Mutating a minibinder against a TOG domain-containing protein

The target, a TOG domain-containing protein from Mesangiospermae: MSEKALRDLNTILGTERKNEDSGKTCLTKPSVDSADENIEERQKKKTSSSLVSPAVNGNQTVTVNSGAEVVNTEVEYIESENLNDVEDIDTCLKTLLAGLDSKDWVLVCDTLNNVRRLSLFHKEAMLDMLGDVISSIAKSLKNPRSAVCKTAIMTSADVFSAYNDLIIDSLDPLLVQLLLKASQDKRFVCEAAEKALISMTTWISPISLLPKLQPYLKNKNPRIRAKASICFSRSVPLLGAEGIKTYGIDKLIQVAASQLSDQLPESREAARALLLELQNVYEKFNDLMVSSVNEHTVTEHTINEQTINDHTVNEHAMNDHTANDHSVNEHPEMSSWESFCQSKLSPLSAQAVLRVTSIAREGLVS

The starting binder: MEEELRRELRKRIRAIAARAIKLEAKDGSKFRFTPEEREILRFARQALDEFDSPEELEALLAMLEALEREIDEEESSS

Co-folded model of the target and the binder:
């Protein structure tokens, strides 16, 4: 199935078609019933702490605090699609690291936005300093000033988009901070961090990303585990059917089973979505194996069946396309999904997994 | 000429991803690209630097236009 988009593109030039991808096959909607998304609602704004409300930054007109000549000091949160190129690449590069390390938070935000512009329009120009830039972004993610933190979060999302797997060796300090920020109660920062995690799982290859996520699935903080579970579950399908088999379906169901009993519903929902994907891949692989075995088995079974089945099973086979054609695919040599789960999981985990995957089939069949 | 098309495609890939992420992040949203559609975005981002011919770039544009239609439909929601 990994009808790789790149193969589809080459097919446009050649003539080779993978399949008619119908968007209507998005049956994934049920598990994402957003009704369970009333997250961070119970967070509390301790506005008693006189904290400047960053929420006004988007609608904020220039606020003159003192001298009339004071240029506005508010940060503009520019969406990625609205960013324009830098005016002078060489000057921008020469001052980039110093600006990121400035004590002037306005300059830090402006410099972070220039990191975004360079990554989007001149990504090769920043390659040599990318490790230092990412280290500075990670520092800004920890900044108590929300304007700096949110700008750094948005910068992280654009770095993922521009550099993909090139930044994998520098990802860890971004990943930990983004998971922390997405797990907090402050919606202004939390929502930006969630978008950055979606960007991360969109652009970074799952081969590189999954090993880095896996430790967070056992984090002591249940909100961090939930955010990591969502990232994990979102990333696995990008492996494709072949990649999932190479990574190990058995390893992946063990991960998902461990999350089915997690404290937060988001973790459990992510685990269910992952299991449905893995079941689908396993059963498609099973169908291909049955077809291939039938070709070889017909040759060897023809010898046996010509002697034995001429009067028994193949008579049932004529009968079978009426009575039991529906059960032919469960040959013992090809483990059913149920047998596979029971062999790879503890009995309790296997029951929990099979309960999830049988309910989903009931919805399709009934 | 190819450089101008390449720059436009880079902008569109960025815009498609940013709009899709905003839709996916909305409270209560059920929108999300399928894994295959996300692979299209990842492929487009990588291939843009490797494609040399106008034909290859225009084929990439056609794939991106399909993703844009999905986003446009969801944003209209009418």
């Amino acid at each position: 199935m990994s009808e790789k988009a790149l193969r589809d593109l080459n097919t446009i030039l050649g003539t080779e078609r993978k399949n008619e991808d119908s968007g209507k096959t998005c049956l994934t909607k049920p598990s994402v019933d957003s009704a369970d998304e009333n997250i961070e609602e119970r967070q509390k704004k301790k506005t008693s702490s006189s904290l400047v409300s960053p929420a006004v930054n988007g609608n904020q007109t220039v606020t003159v605090n003192s001298g009339a000549e004071v240029v506005n000091t508010e940060v503009e949160y520019i969406e990625s699609e609205n960013l324009n190129d830098v005016e002078d690449i060489d000057t921008c590069l020469k001052t980039l690291l110093a600006g990121l390390d400035s004590k002037d938070w306005v300059l830090v935000c402006d410099t972070l936005n220039n990191v975004r512009r360079l990554s989007l329009f001149h990504k090769e120009a920043m390659l040599d300093m990318l490790g230092d830039v990412i280290s500075s972004i990670a520092k800004s993610l920890k900044n108590p000033r929300s304007a700096v933190c949110k700008t750094a979060i948005m910068t992280s999302a654009d770095v993922f988009s521009a550099y993909n797997d090139l930044i994998i060796d520098s990802l860890d300090p971004l990943l930990v901070q983004l998971l922390l920020k997405a797990s907090q109660d402050k919606r202004f920062v939390c929502e930006a961090a969630e978008k950055a995690l979606i960007s991360m799982t969109t652009w970074i290859s799952p081969i590189s990303l999954l090993p880095k996520l896996q430790p967070y699935l056992k984090n002591k903080n249940p909100r961090i585990r939930a955010k990591a579970s969502i990232c994990f579950s979102r990333s696995v399908p990008l492996l494709g059917a072949e990649g999932i088999k190479t990574y190990g379906i058995d390893k992946l169901i063990q991960v998902a089973a461990s999350q089915l009993s997690d404290q937060l519903p988001e973790s459990r929902e992510a685990a269910r979505a992952l299991l449905l994907e893995l079941q689908n891949v396993y059963e498609k692989f099973n169908d291909l194996m049955v077809s291939s075995v039938n070709e070889h088995t017909v040759t060897e079974h023809t010898i046996n069946e010509q002697t034995i089945n001429d009067h028994t099973v193949n008579e049932h086979a004529m009968n079978d396309h009426t009575a039991n054609d529906h059960s032919v695919n469960e040959h013992p040599e090809m483990s059913s999904w149920e047998s596979f789960c029971q062999s790879k999981l503890s009995p309790l985990s296997a029951q929990a997994v099979l309960r999830v995957t049988s309910i989903a089939r009931e919805g399709l069949v009934s | 000429m190819e450089e101008e098309l390449r720059r436009e495609l880079r902008k569109r890939i960025r815009a498609i991803a940013a709009r899709a992420i905003k839709l996916e992040a909305k409270d209560g949203s059920k929108f999300r690209f399928t894994p295959e559609e996300r692979e299209i975005l990842r492929f487009a981002r990588q291939a843009l630097d490797e494609f040399d011919s106008p034909e290859e770039l225009e084929a990439l544009l056609a794939m991106l236009e399909a993703l844009e239609r999905e986003i446009d439909e969801e944003e209209s929601s009418s």

All structures and binding effects described here came from computation, not measurement.

Step 1. Binding after the mutations E24Y and L41W was predicted to be greatly reduced. In the starting binder, E24 on helix 1 lay against target I198 and formed a salt bridge with target R234, while L41 on helix 2 rested on target W203. The variant could not be placed reliably, so its contacts were unknown. Tyrosine gave up the negative charge that suited R234, and tryptophan may have crowded W203, but either could have been responsible. The starting binder remained the working design.

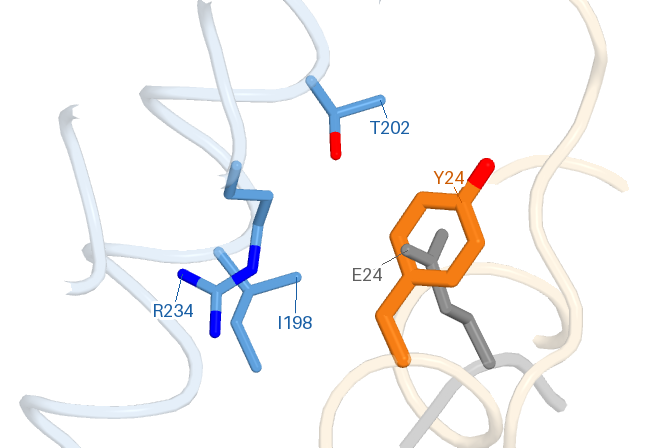
E24Y beside target I198, T202 and R234, with the old side chain in gray, the new one in orange and target residues in blue. In every panel, a dashed line is a polar contact in that particular model; the text counts only contacts that most of the models share.

Step 2. A25L, R32A and L60Q likely made a looser binder than the working design. At position 25 of helix 1, leucine kept alanine's contact with target K195 and also reached E194 and I198. The loop mutation R32A removed a positive charge near target R234, and position 60 on helix 3 had no lasting target contact in either form. These changes looked harmless locally, but the binder shifted: its E24 left target I198, and its D27 lost a salt bridge with target R187. Those losses may have outweighed leucine's extra reach, and the mutations were dropped.

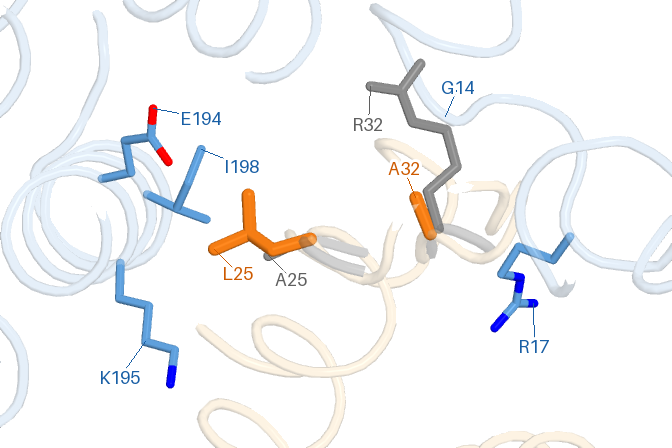
A25L and R32A, shown with target residues including E194, K195 and I198.

Step 3. With P35G, R42I and F43W, the binder was expected to grip far more loosely than the working design. All three sites lay on helix 2, where P35 had touched target P237, R42 had lain along target W203 and S205, and F43 had met target A5 and L9. No dependable pose emerged. Glycine could have made the helix too flexible, isoleucine lacked arginine's reach and polar tip, and tryptophan needed more room than phenylalanine. These possibilities could not be separated, and none of the mutations was kept.

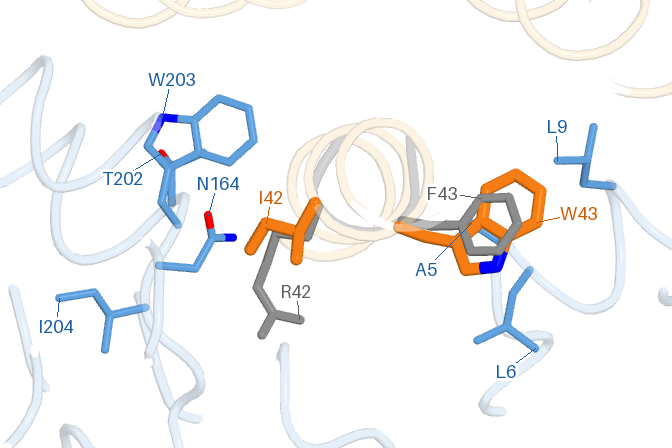
F43W and R42I, shown with target residues including A5, L9 and W203.

Step 4. Predicted binding after I13K, E36D and R45K fell sharply. Binder I13 on helix 1 had only grazed target W203, and E36 on helix 2 had no regular partner. R45, also on helix 2, had leaned on W203 and hydrogen-bonded to the backbone of target S161, despite the nearby positive charge of target K123. The variant's placement was uncertain. Lysine may have been a poor substitute for arginine's flat, hydrogen-bonding head at 45, or an unwelcome charge near the aromatic ring at 13. The working design stood.

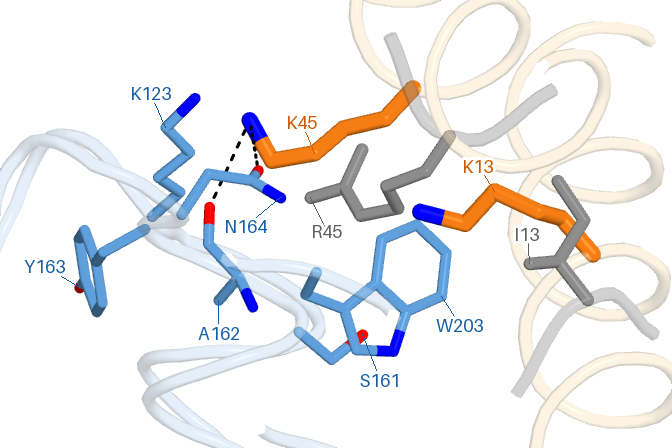
R45K and I13K, shown with target residues including K123, S161 and W203.

Step 5. R14Y with L41E likely made the binder much looser. On helix 1, R14 had touched target S80 and L120 and hydrogen-bonded to the S80 backbone. L41E put a carboxylate where leucine had covered target W203, and no trustworthy complex was obtained. Together with step 1, this suggested that position 41 suited a medium-sized hydrophobic residue, although a rigid ring at 14 could also have been the problem. Both mutations were discarded.

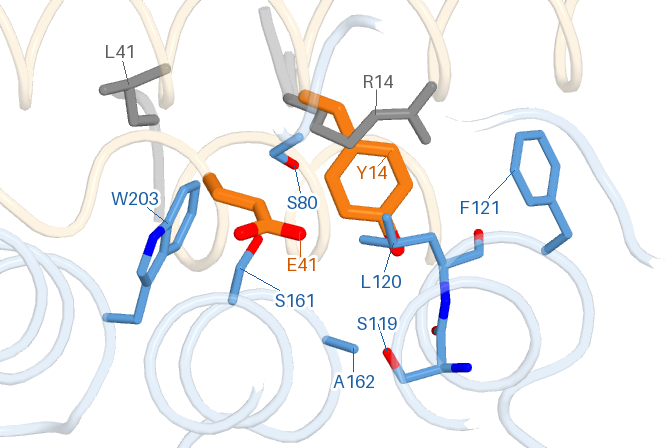
R14Y and L41E, shown with target residues including S80, L120 and W203.

Step 6. Once S29Y, I40V and R45V were made, the modelled grip was looser than the working design's. Unlike the serine it replaced, loop residue Y29 engaged the target, lying against I198 and hydrogen-bonding to E194 and, through backbone, to R234. Position 40 on helix 2 still had no consistent contact. Binder V45 kept touching target W203, but valine's side chain could not supply arginine's hydrogen bond to S161. As the binder moved, its D27 parted from target R187 and its R38 from target L238. The new loop contacts apparently did not compensate, and the variant was set aside.

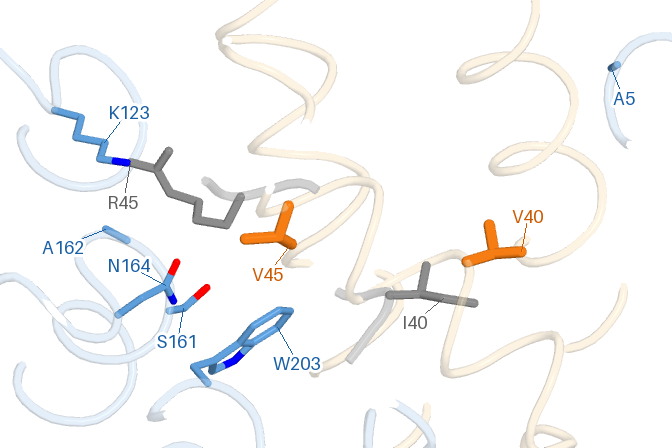
R45V and I40V, shown with target residues including K123, S161 and W203.

Step 7. Binding after R14A and P35A was predicted to improve. Binder A14 gave up arginine's hydrogen bond to target S80 and only brushed L120 and S161, while binder A35 preserved proline's contact with target P237. In the adjusted pose, helix 1 gained contacts: K11 with target F121, I13 with target W203 and A15 with target E81. Removing a long side chain may have let that helix settle against the target, which would also fit the poor result with tyrosine in step 5. Alanine's preference for helices could have helped at either site. Both mutations entered the working design.

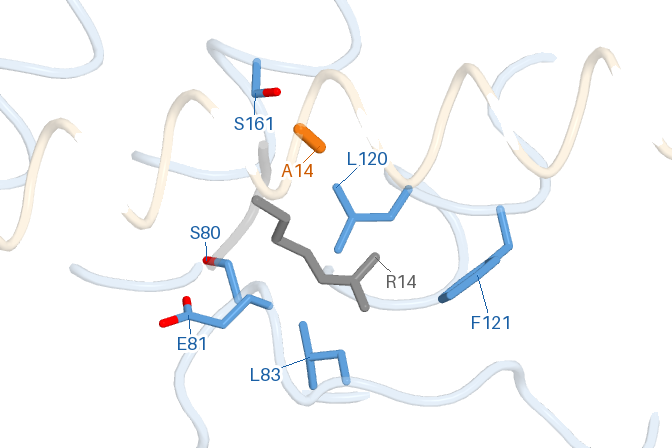
R14A, shown with target residues including S80, L120 and S161.

Step 8. A25S, R38E and D49W likely made a far looser binder than the new working design. Binder A25 had touched target K195, and loop residue D49 had formed a salt bridge with target K123. R38 on helix 2 had lain against target R234 and L238 and hydrogen-bonded to the R234 backbone. Glutamate might seem a better neighbor for R234, but it could not donate that bond, and tryptophan could not replace the salt bridge. Without a credible pose, these explanations remained guesses. Nothing was carried forward.

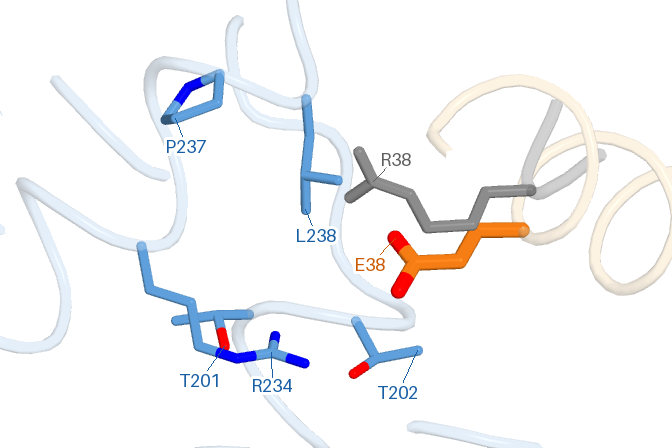
R38E, shown with target residues including R234, P237 and L238.

Step 9. With R7A and E24P, the binder was expected to hold the target much more loosely. R7 on helix 1 had made only glancing contact with target F121, whereas binder E24 had still met target I198 and R234. The variant found no convincing position on the target. Proline was the more natural suspect, since it removed the salt bridge and could distort the helix, but it was not tested alone. The working design was unchanged.

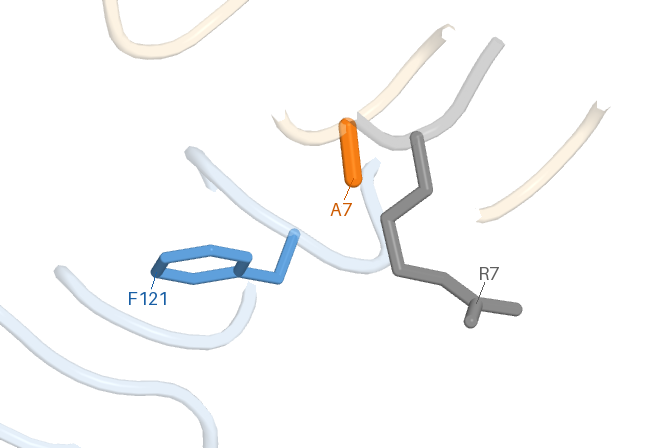
R7A, shown with target F121.

Step 10. Binding after R7Y, A18S and E65D was modelled as stronger. Binder Y7 lay against target F121 and hydrogen-bonded to N84, a setting suited to an aromatic ring with a polar tip. Farther along helix 1, S18 turned alanine's faint contact with target E81 into a hydrogen bond. Position 65 on helix 3 stayed out of the interface. As the pose changed, binder R10 reached target F121 and binder K22 formed a salt bridge with target E79, while binder I13 and A17 left target W203 and binder R42 left target L238. The gains along helix 1 plausibly outweighed these losses, and all three mutations joined the working design.

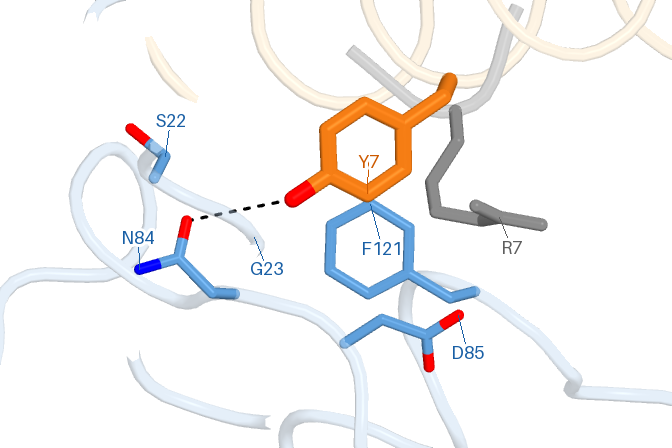
R7Y, shown with target residues including N84 and F121.

Step 11. R10K, S29V and K30T likely made the binder neither tighter nor looser. On helix 1, K10 lost arginine's contact with target L120 but stayed against F121 and hydrogen-bonded to its backbone. In the loop, V29 newly reached target I230 and E269, while T30, like the lysine before it, had no stable partner. A shift also brought binder F31 onto target S233, R234 and A273. The contacts did not explain why this broader interface brought no predicted benefit, and the mutations were not adopted.

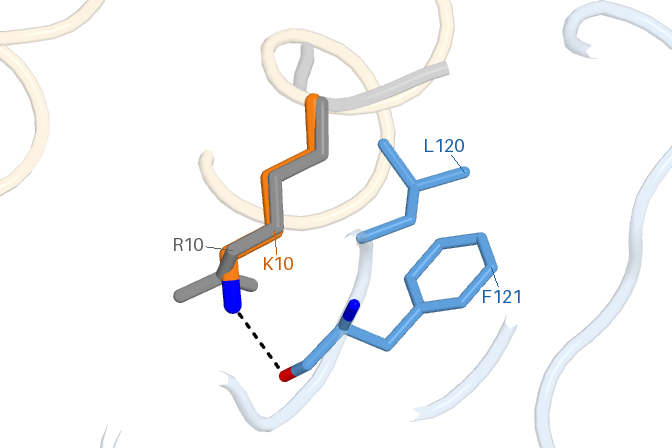
R10K, shown with target L120 and F121.

Step 12. Once K22N and R42I were made, the predicted grip loosened. On helix 1, neutral N22 traded lysine's salt bridges with target E79 and E81 for a hydrogen bond to target K195. Binder I42 touched target N164 and W203 but lost arginine's hydrogen bond to the W203 backbone. Helix 2 repositioned, with A35 leaving target P237 and R38 switching its hydrogen bonding from the backbone of target R234 to that of T202 and W203. Both original residues seemed better matched to their polar partners, consistent with R42I's appearance in step 3, and both were retained.

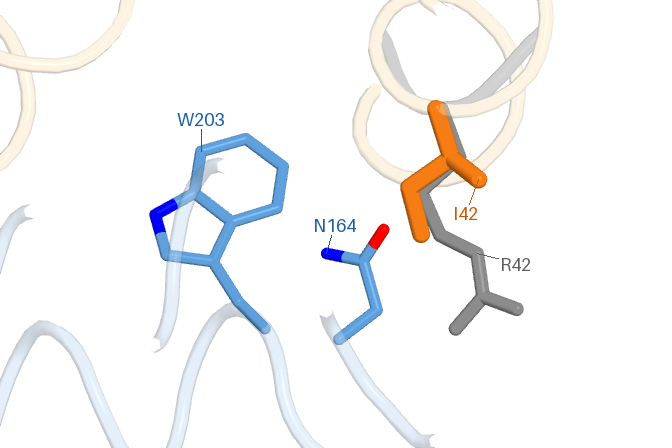
R42I, shown with target N164 and W203.

Step 13. Binding after I21L and E24D was predicted to be reduced. On helix 1, L21 still touched target I198 and S199 but lost isoleucine's contact with K195. D24 preserved both the I198 contact and the R234 salt bridge. The binder shifted, and its K22 lost the salt bridge with target E79, although its K11 gained a hydrogen bond to the backbone of target L83 and its F31 met target S233 and R234. Side-chain shape and length may therefore have mattered even where the chemistry was conserved. Neither mutation was kept.

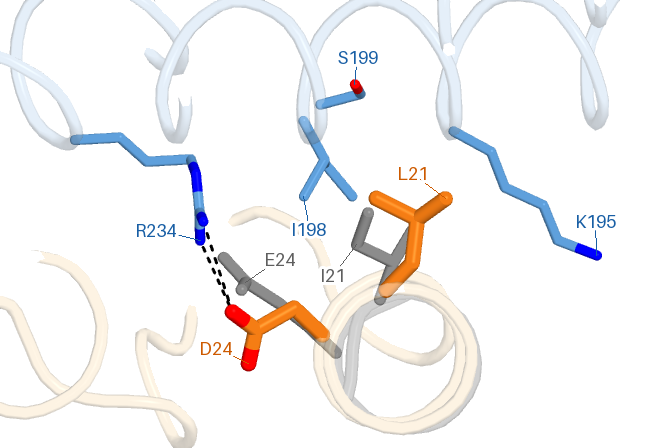
I21L and E24D, shown with target K195, I198, S199 and R234.

The best design was the one from step 10, carrying R7Y, R14A, A18S, P35A and E65D. It had a confidently modelled interface and was predicted to bind far better than the starting binder.

Its sequence: MEEELRYELRKRIAAIASRAIKLEAKDGSKFRFTAEEREILRFARQALDEFDSPEELEALLAMLDALEREIDEEESSS

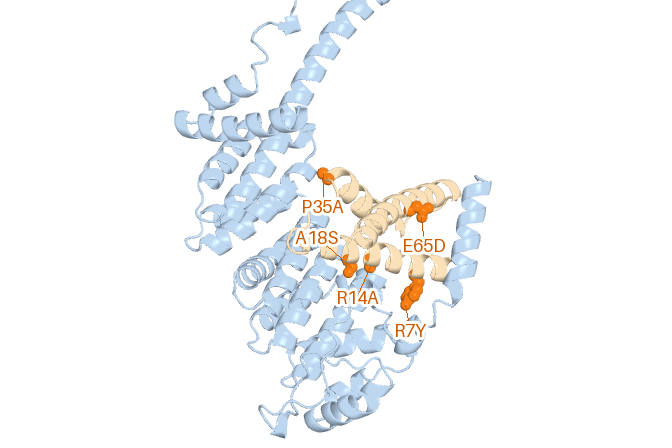
The final complex, with the target in pale blue, the binder in pale orange and side chains that differ from the start as orange spheres.

The predictions favored an interface carried by helices 1 and 2, though mutations always came in groups, so each preference is an inference. On helix 1, they favored tyrosine at 7 against target F121 and N84, a small residue at 14 beside L120, and a hydrogen-bond donor at 18 for E81. Farther along, they favored isoleucine at 21 against target K195, I198 and S199, a positive charge at 22 for E79 and E81, glutamate at 24 for R234, and alanine at 25.

On helix 2, the predictions favored alanine at 35 against target P237, leucine at 41 on W203, and arginines at 38, 42 and 45, whose long side chains could both cover surface and donate hydrogen bonds to target backbone. They argued against extra bulk at 14 or 41, a charge at 41, proline or glycine substitutions in these helices, and shortening or reversing the charged side chains at 22, 24, 38, 42 and 45. Extra contacts from the loop around position 29 brought no predicted gain in the combinations tried.